# Stepwise edits to a minibinder against an Agromyces DUF4352 protein

The target was a DUF4352 domain-containing protein from Agromyces.

Target sequence: MSGGPLQLALRVDRAPGEDAALVRVTLTVTNTGSDPIAPGVFGSELIVNGESDPSWRLAMNGAVEPELVQLPPERSAELVRDLRVSGLRAGPNEFVGRIGDVQSDPAVLDLP

Starting binder sequence: QYYEFNVDNLSEKELKLLVELYKDFIEENGKDEKKAKKFFKDYFKRLIVYASEEDLKKVLRKIKKYIEEN

Modelled complex:
């Protein structure tokens, strides 16, 4: 999906609980157009510090809500996963969600 | 809606991730097959990936084979 009605936003937080290695990733897909679209979330990538995260790719073998498969006009839908993400460093970590040529703005998670 | 999980289609990066999880698991818990299967069952459940008992057995076999060969 190039340059069209699909927009992506990403939020990354520490996951709740005692496991410091888990992050909660929220990928929001928005259809800004007037027709339904298929966002393509099963092909999405989570880019962590420049590398595609394999735990995100594993999660894309799983279940998603129907709106993430076919997104009505002017609607948003969220895909939320708790992941043990590869490649985290102390200090700032940069995350980008990507579907085809569409990317989210970077999200930064600053770790101790 | 979801894709059916197929252990035979794991990428090299995905398998390496699972291998590292297993190594961390045995460092903390020792080698216990039943506990390892439960650990991966819970791991896949968190990812909302439906892995059968047979899938879990296959995952562990692939992990152990990778470790033996590397």
């Amino acid at each position: 999906m190039s340059g069209g009605p699909l927009q992506l936003a990403l939020r990354v937080d520490r996951a709740p609980g005692e496991d410091a290695a888990l992050v909660r990733v929220t990928l929001t897909v928005t259809n800004t157009g007037s027709d339904p679209i298929a966002p393509g979330v099963f092909g999405s990538e989570l880019i962590v510090n420049g590398e595609s995260d394999p735990s995100w790719r594993l999660a894309m073998n799983g279940a998603v809500e129907p709106e993430l498969v076919q997104l009505p006009p002017e609607r948003s839908a969220e895909l939320v996963r708790d992941l043990r993400v590869s490649g985290l460093r102390a200090g700032p970590n940069e995350f980008v969600g990507r579907i085809g040529d569409v990317q989210s703005d970077p999200a930064v998670l600053d770790l101790p | 809606q979801y894709y059916e999980f197929n252990v035979d289609n794991l990428s090299e990066k995905e398998l390496k991730l699972l291998v590292e999880l297993y190594k961390d698991f045995i460092e903390e818990n020792g080698k216990d097959e039943k506990k390892a299967k439960k650990f991966f069952k819970d791991y896949f459940k968190r990812l909302i990936v439906y892995a059968s008992e047979e899938d879990l057995k296959k995952v562990l076999r692939k992990i152990k084979k990778y470790i033996e060969e590397n």

All structures and binding outcomes described here were computed predictions, with no affinity measurements behind them.

## Helix 1 and the N-terminal loop

Step 1 changed the binder's K to H at position 13 and E to Y at position 14, and scored far below the starting design, which remained the reference. Both sites lay in helix 1, where K13 had grazed target S52 and P54, and E14 had rested against target R57 and L58. With two rings replacing these flexible, charged side chains, no reliable binding pose emerged. Neither edit could be blamed individually.

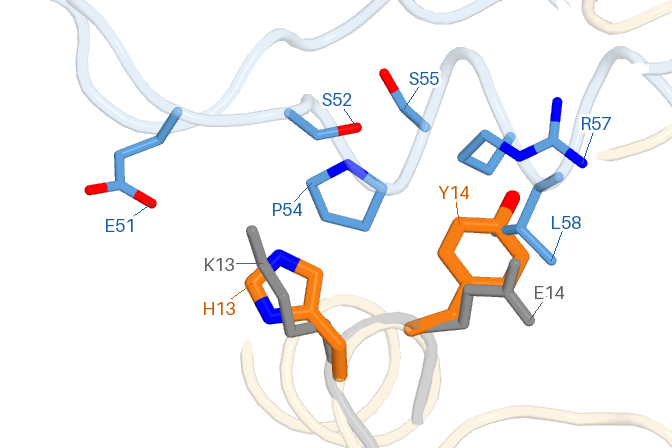
K to H at position 13 and E to Y at position 14, overlaid on the earlier pose near target S52, P54, R57 and L58, with old side chains gray, new ones orange and target residues blue. Each close-up shows one of several predicted models, with close polar atoms joined by dashes; the text goes by what most predictions agree on, which may be fewer bonds.

Step 2 combined Q to Y at position 1 with E to Q at position 14. The calculation disfavored the pair, and it was dropped. At the tip of the N-terminal loop, Y1 preserved the backbone hydrogen bond to target V64 and the contact with target V69. Q14 still met target L58 but no longer R57, and binder L18 lost touch with L58. The visible losses thus clustered around helix 1.

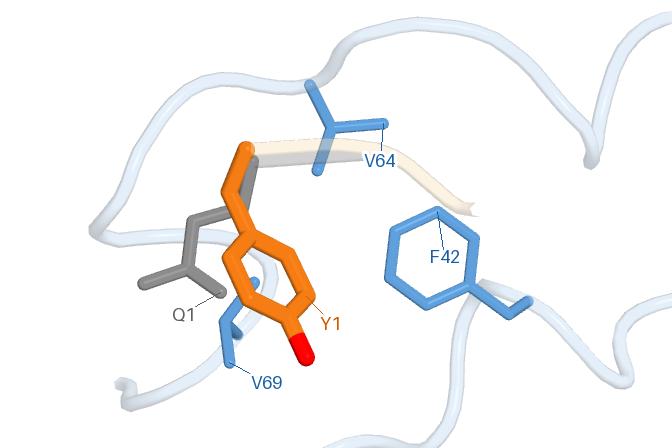
Q to Y at position 1, beside target F42, V64 and V69.

Step 3 made four edits: F to Y at position 5, L to Q at position 10, K to R at position 13 and L to Y at position 17. This variant scored far below the reference and was discarded. F5 had lain against target N61, L10 had brushed target L58, and L17 had covered target P54 and S55. Making all three more polar may have weakened the packing, but there was no dependable pose to inspect.

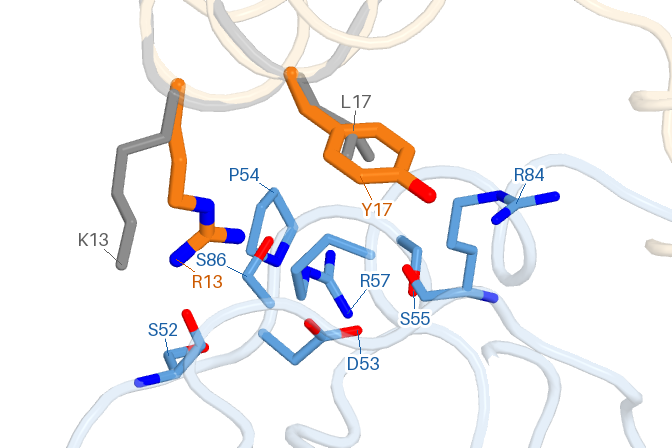
K to R at position 13 and L to Y at position 17, overlaid on the earlier pose near target S52, P54 and S55.

Step 4, K to R at position 13 alone, scored about level with the reference, so lysine stayed. Arginine kept the positive charge, hydrogen-bonded to the backbone of target S52 and settled against target P54. The closer contact brought no predicted gain, but the result suggested that this edit had not by itself caused the drop in step 3.

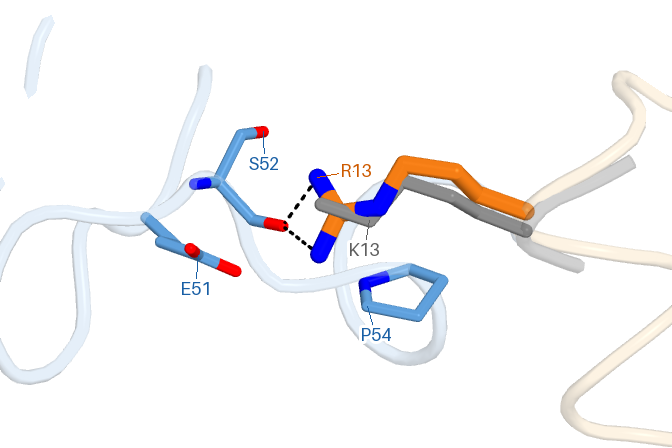
K to R at position 13, beside target E51, S52 and P54.

Step 5 isolated E to Q at position 14, which the calculation strongly disfavored. E14 was retained, as the variant could not be placed on the target with confidence. Glutamine is close to glutamate in size but neutral, so the negative charge near target R57 may have mattered, although no salt bridge had been seen. The contacts did not explain why the penalty was milder in step 2.

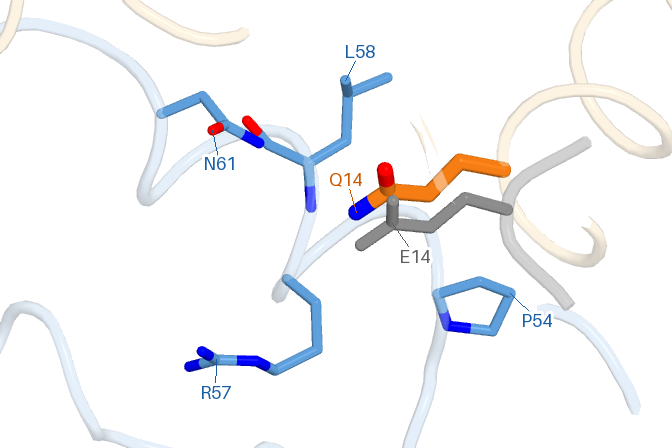
E to Q at position 14, near target P54, R57 and L58.

## The end of helix 2 and its neighbors

In step 6, I to K at position 48 scored above the reference and became the new one. In the loop after helix 2, both side chains lay along target R81, and both residues formed a backbone hydrogen bond with target A63. These unchanged contacts did not account for the gain, though they indicated that the site did not need a branched hydrophobic residue.

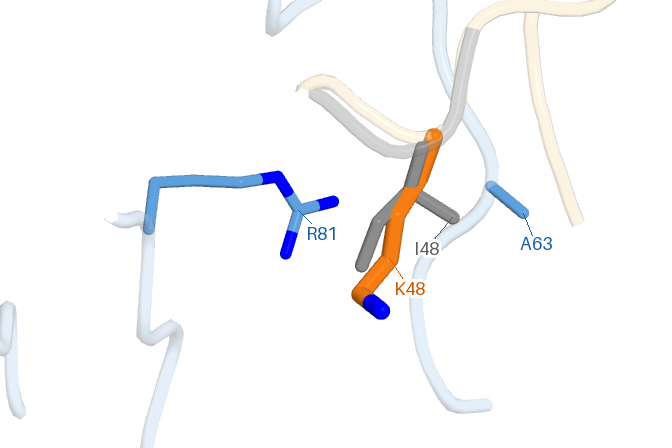
I to K at position 48, beside target A63 and R81.

Step 7 paired Y to I at position 3 with L to A at position 47, and was set aside after scoring far below the reference. Y3 had contacted target F42, while L47, at the end of helix 2, had nestled against target L58 and A59. No credible pose remained. Removing an aromatic ring and most of a leucine plausibly stripped nonpolar surface from two anchoring points at once.

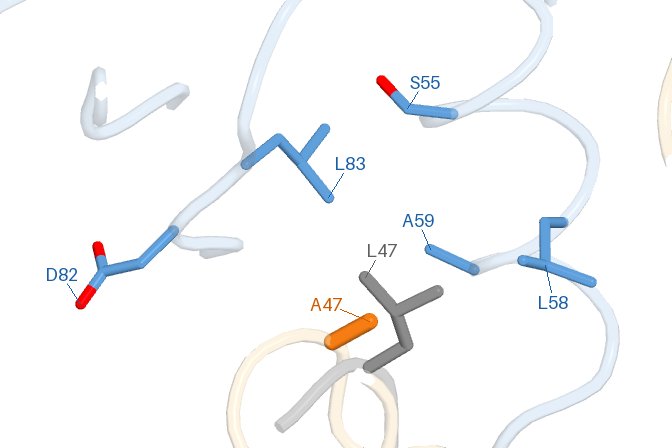
L to A at position 47, near target L58, A59 and L83.

Step 8 changed L to D at position 47. It was disfavored by the calculation, and leucine stayed. D47 touched target A59 and R81 but not L58, and binder Y43 also lost L58. Binder K48 shifted from target R81 to A63, while binder E14 picked up target R57. A short, charged side chain probably made a poor substitute for leucine on this nonpolar patch.

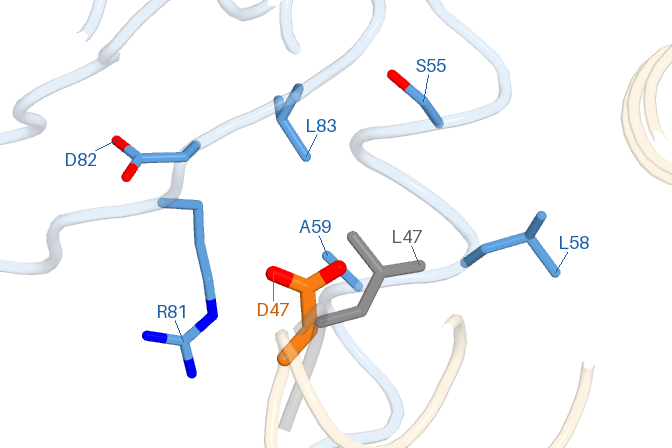
L to D at position 47, among target L58, A59, R81 and D82.

## Side chains around the target helix and its following loop

Step 9 introduced K to M at position 13 and L to M at position 18, which together scored far below the reference and were not kept. K13 had by now formed a hydrogen bond to the backbone of target S52. Methionine, lacking a side-chain donor, retained only the contact with target P54. M18 still met target L58, and binder Y2 lost target G62. The missing hydrogen bond was a possible cause, but a poorer fit at position 18 could not be excluded.

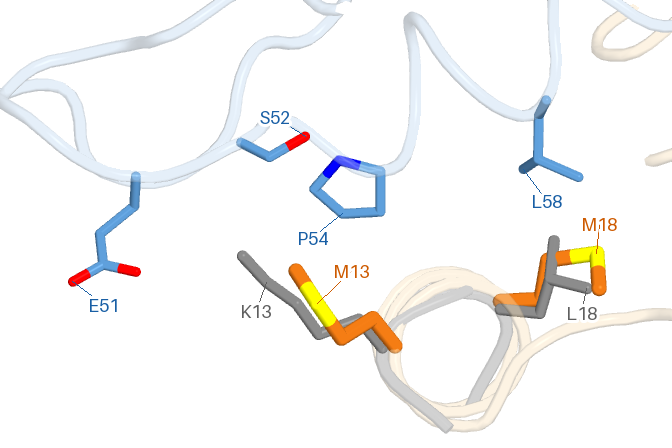
K to M at position 13 and L to M at position 18, near target S52, P54 and L58.

Step 10 changed Y to N at position 2 and Y to H at position 3. The calculation favored the pair, which entered the reference. N2 held on to target A63 while giving up G62, and H3 kept target F42 and added N61. Smaller polar residues may have fitted this target loop more easily, with histidine still offering a ring to F42. Their separate contributions were not resolved.

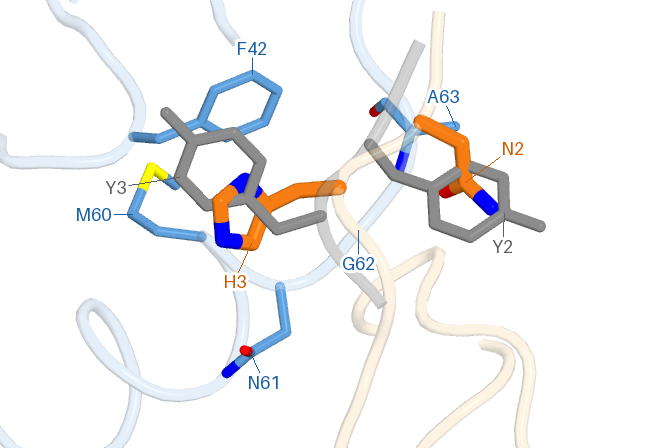
Y to N at position 2 and Y to H at position 3, beside target F42, N61, G62 and A63.

Step 11, Y to W at position 43, scored far below the reference, and tyrosine was retained. Both rings reached target L58 from helix 2, but binder V49 lost target A59 in the variant. The bulkier indole may have disturbed the seating of the helix, although so small a contact change did not fully explain so large a drop.

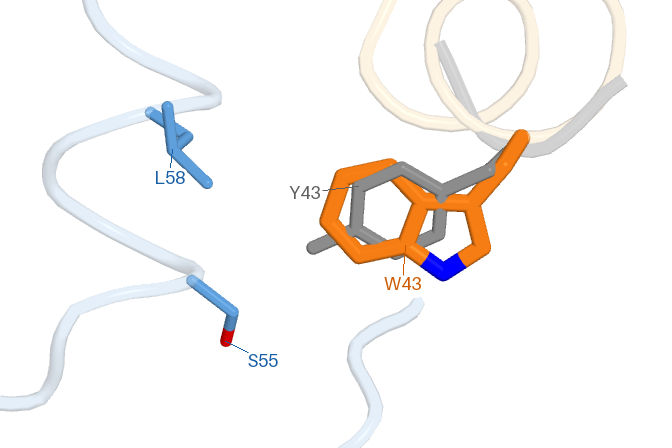
Y to W at position 43, near target S55 and L58.

Step 12 combined N to E at position 2, K to I at position 13, E to D at position 14 and L to R at position 21. Strongly disfavored by the calculation, the set was abandoned. It yielded no trustworthy pose. Isoleucine could not supply K13's hydrogen bond to target S52, and aspartate shortened the side chain that had met target L58. The edits also put an acid where N2 had touched target A63 and a positive charge where L21 had skimmed target R84. Any of these might have contributed.

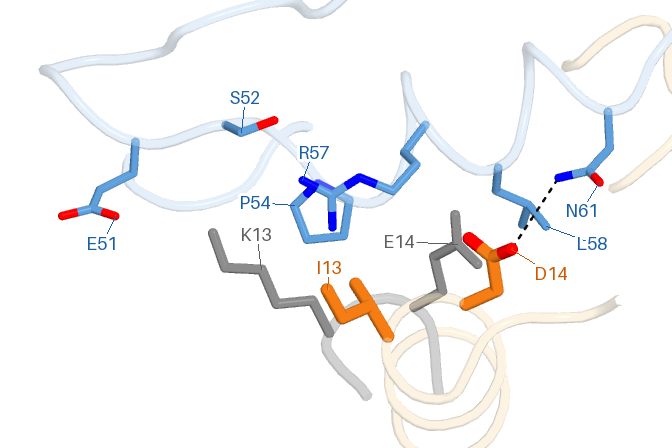
E to D at position 14 and K to I at position 13, near target S52, P54, R57 and L58.

In step 13, F to S at position 5 and L to Y at position 47 scored far below the reference, which stood unchanged. F5 had contacted target N61, and L47 had met target A59 while its backbone hydrogen-bonded to target R81. The variant's placement was uncertain. Serine removed a large packing surface and tyrosine may have crowded the leucine site, but the effects could not be separated.

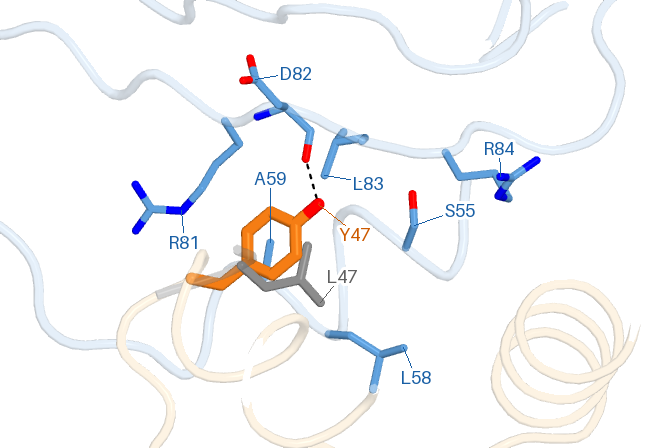
L to Y at position 47, among target L58, A59, R81 and L83.

## Contacts at the target strand and the interface rim

Step 14 changed Q to S at position 1 and D to E at position 24. It scored above the reference, and both edits were carried forward. S1 kept the backbone hydrogen bond to target V64 but lost V69. In helix 1, D24 had made no persistent target contact, whereas the longer E24 formed a salt bridge with target R84. Binder R46 also ceased to sit close to the like-charged R84, while binder Y43 lost target L58. Better charge pairing was a plausible, though not isolated, source of the gain.

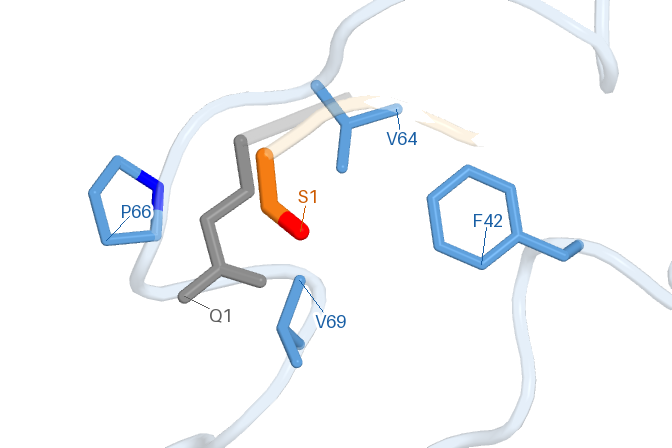
Q to S at position 1, near target V64, P66 and V69.

Step 15 made the edits N to Y at position 2, L to A at position 21, K to Y at position 23 and E to D at position 24. The calculation strongly disfavored them, and none was kept. Target R84 lost both its packing with L21 and its salt bridge with E24, and binder R46 again lay close to it. Y2 only brushed target A63 and V64, position 23 stayed off the interface, and binder K13 lost its hydrogen bond to target S52. Added contacts from binder E14 to target R57 and binder L47 to target L58 evidently did not compensate.

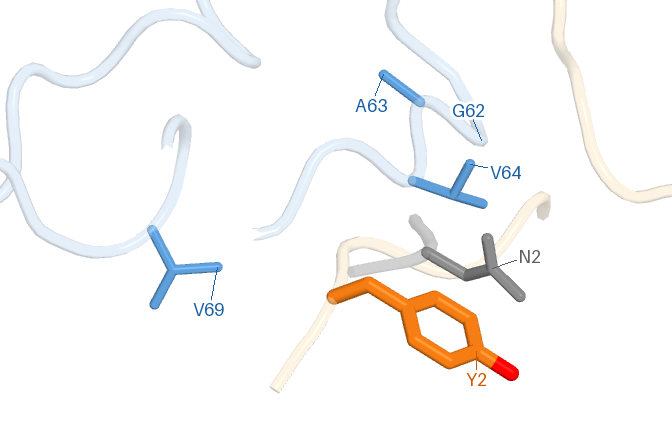
N to Y at position 2, beside target A63, V64 and V69.

Step 16, L to Q at position 10 with R to K at position 46, scored below the reference and was dropped. Position 10 remained at the fringe of target L58. In helix 2, R46 had lain against target L22 and D82, but K46 made only glancing contact with D82. Since the charge was conserved, lost packing seemed the likelier explanation, although a cost from Q10 remained possible.

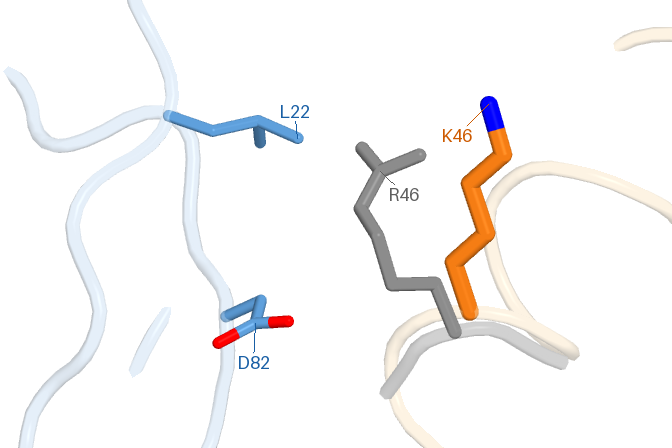
R to K at position 46, beside target L22 and D82.

Step 17 combined N to K at position 9, R to M at position 46, A to L at position 51 and D to T at position 55. The calculation favored this set, making it the reference. M46 kept target L22 and D82 and added L83, consistent with a flexible nonpolar chain suiting a site flanked by leucines. K9 lightly touched target N61, while L51 and T55 made no lasting target contact.

The binder's loops also adjusted. N2 gained target V69 and a hydrogen bond to the backbone of target V64, and H3 bonded to the backbone of target N61. S1 and K48 lost their backbone bonds to target V64 and A63, respectively, and V49 lost target N61. No single edit could be credited.

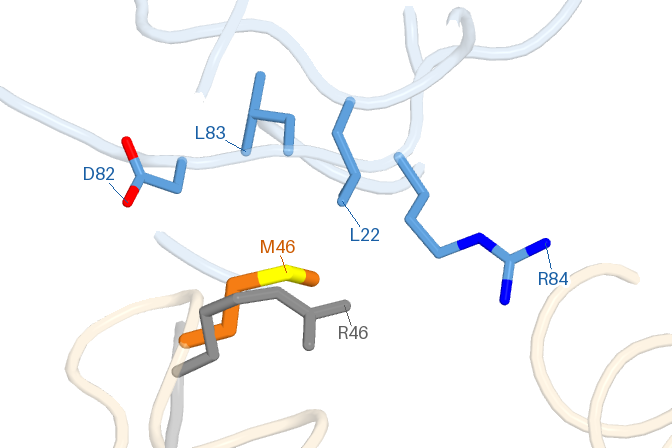
R to M at position 46, among target L22, D82, L83 and R84.

In step 18, K to R at position 48 scored below the reference, so lysine was kept. By this stage K48 formed a salt bridge with target E65 and a hydrogen bond to the backbone of target V80. R48 made neither, yet remained against the like-charged target R81. Binder N2 also lost target A63, V64 and V69, while binder F5 and V49 gained target G62. The broader guanidinium group apparently fitted less well than lysine's compact amine.

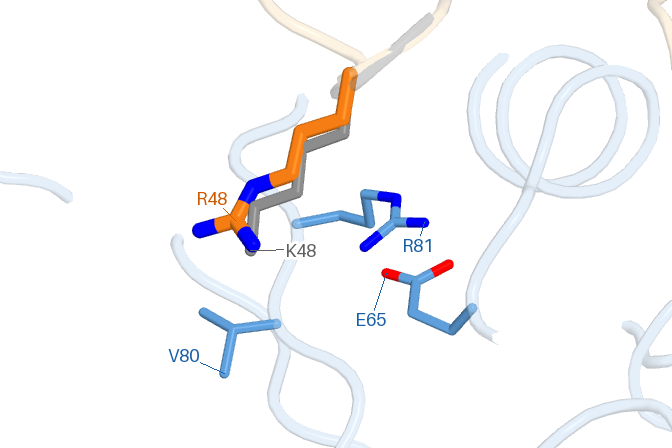
K to R at position 48, near target E65, V80 and R81.

Step 19 changed E to A at position 14, was disfavored by the calculation and was not adopted. E14 had spanned target P54, R57 and L58, whereas alanine reached only L58. Binder N2 lost target V64 and V69, and binder H3 lost its hydrogen bond to the backbone of target N61. Taken with step 5, this suggested that glutamate contributed both reach and charge.

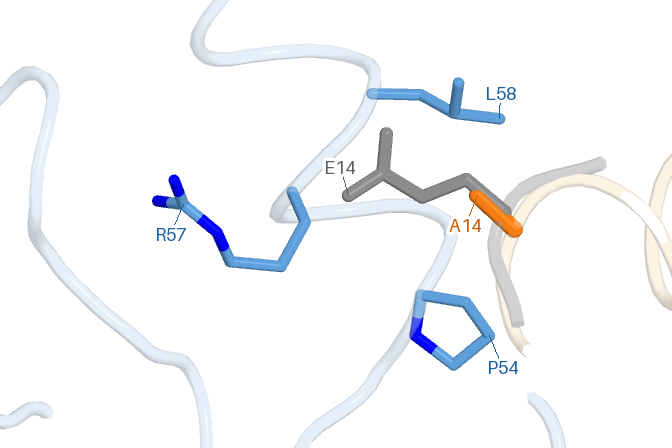
E to A at position 14, beside target P54, R57 and L58.

## The resulting design and the target's preferences

The best design was the reference from step 17, combining the edits of steps 6, 10, 14 and 17. It scored far above the starting design, and its interface was predicted with confidence.

Final binder sequence: SNHEFNVDKLSEKELKLLVELYKEFIEENGKDEKKAKKFFKDYFKMLKVYLSEETLKKVLRKIKKYIEEN

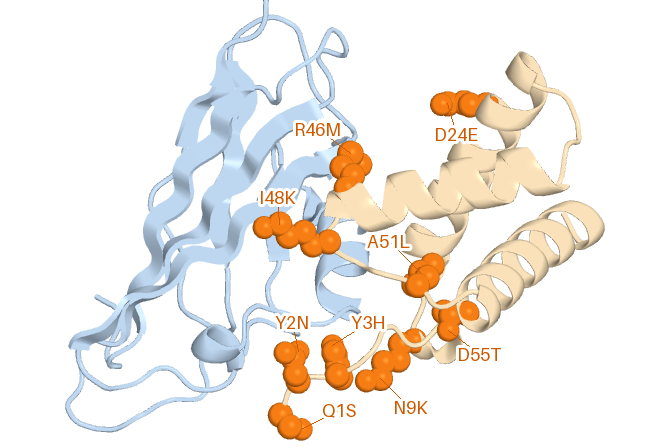
The final complex, with the target pale blue, the binder pale orange and side chains that differ from the start shown as orange spheres.

The predictions favored close packing around the target helix bearing P54, L58 and A59, supplied by binder F5, E14, L17, L18, Y43, L47 and V49. Single edits supported glutamate over glutamine or alanine at position 14, tyrosine over tryptophan at 43, and leucine over aspartate at 47. At position 13, lysine and arginine, both able to donate a hydrogen bond to target S52, were comparable. Nonpolar replacements there appeared only in disfavored combinations.

Along the target loop from G62 to V64, the favored binder carried N2 and H3, polar residues that bonded to exposed backbone while H3 also met target F42. On the target strand, it placed the nonpolar M46 against L83 and nearby L22, and used E24 to reach R84. These choices arose in combined edits and were therefore less certain individually. Position 48 favored lysine, which reached target E65 and V80, over both isoleucine and arginine.

Overall, the calculation favored nonpolar side chains of fitting size at the center, with charged and hydrogen-bonding groups long enough to reach partners at the rim. The changes to avoid were added bulk at position 43, an acid at position 47 and loss of the glutamate at position 14. Even the conservative swaps of E to Q at position 14 and K to R at position 48 carried a predicted cost.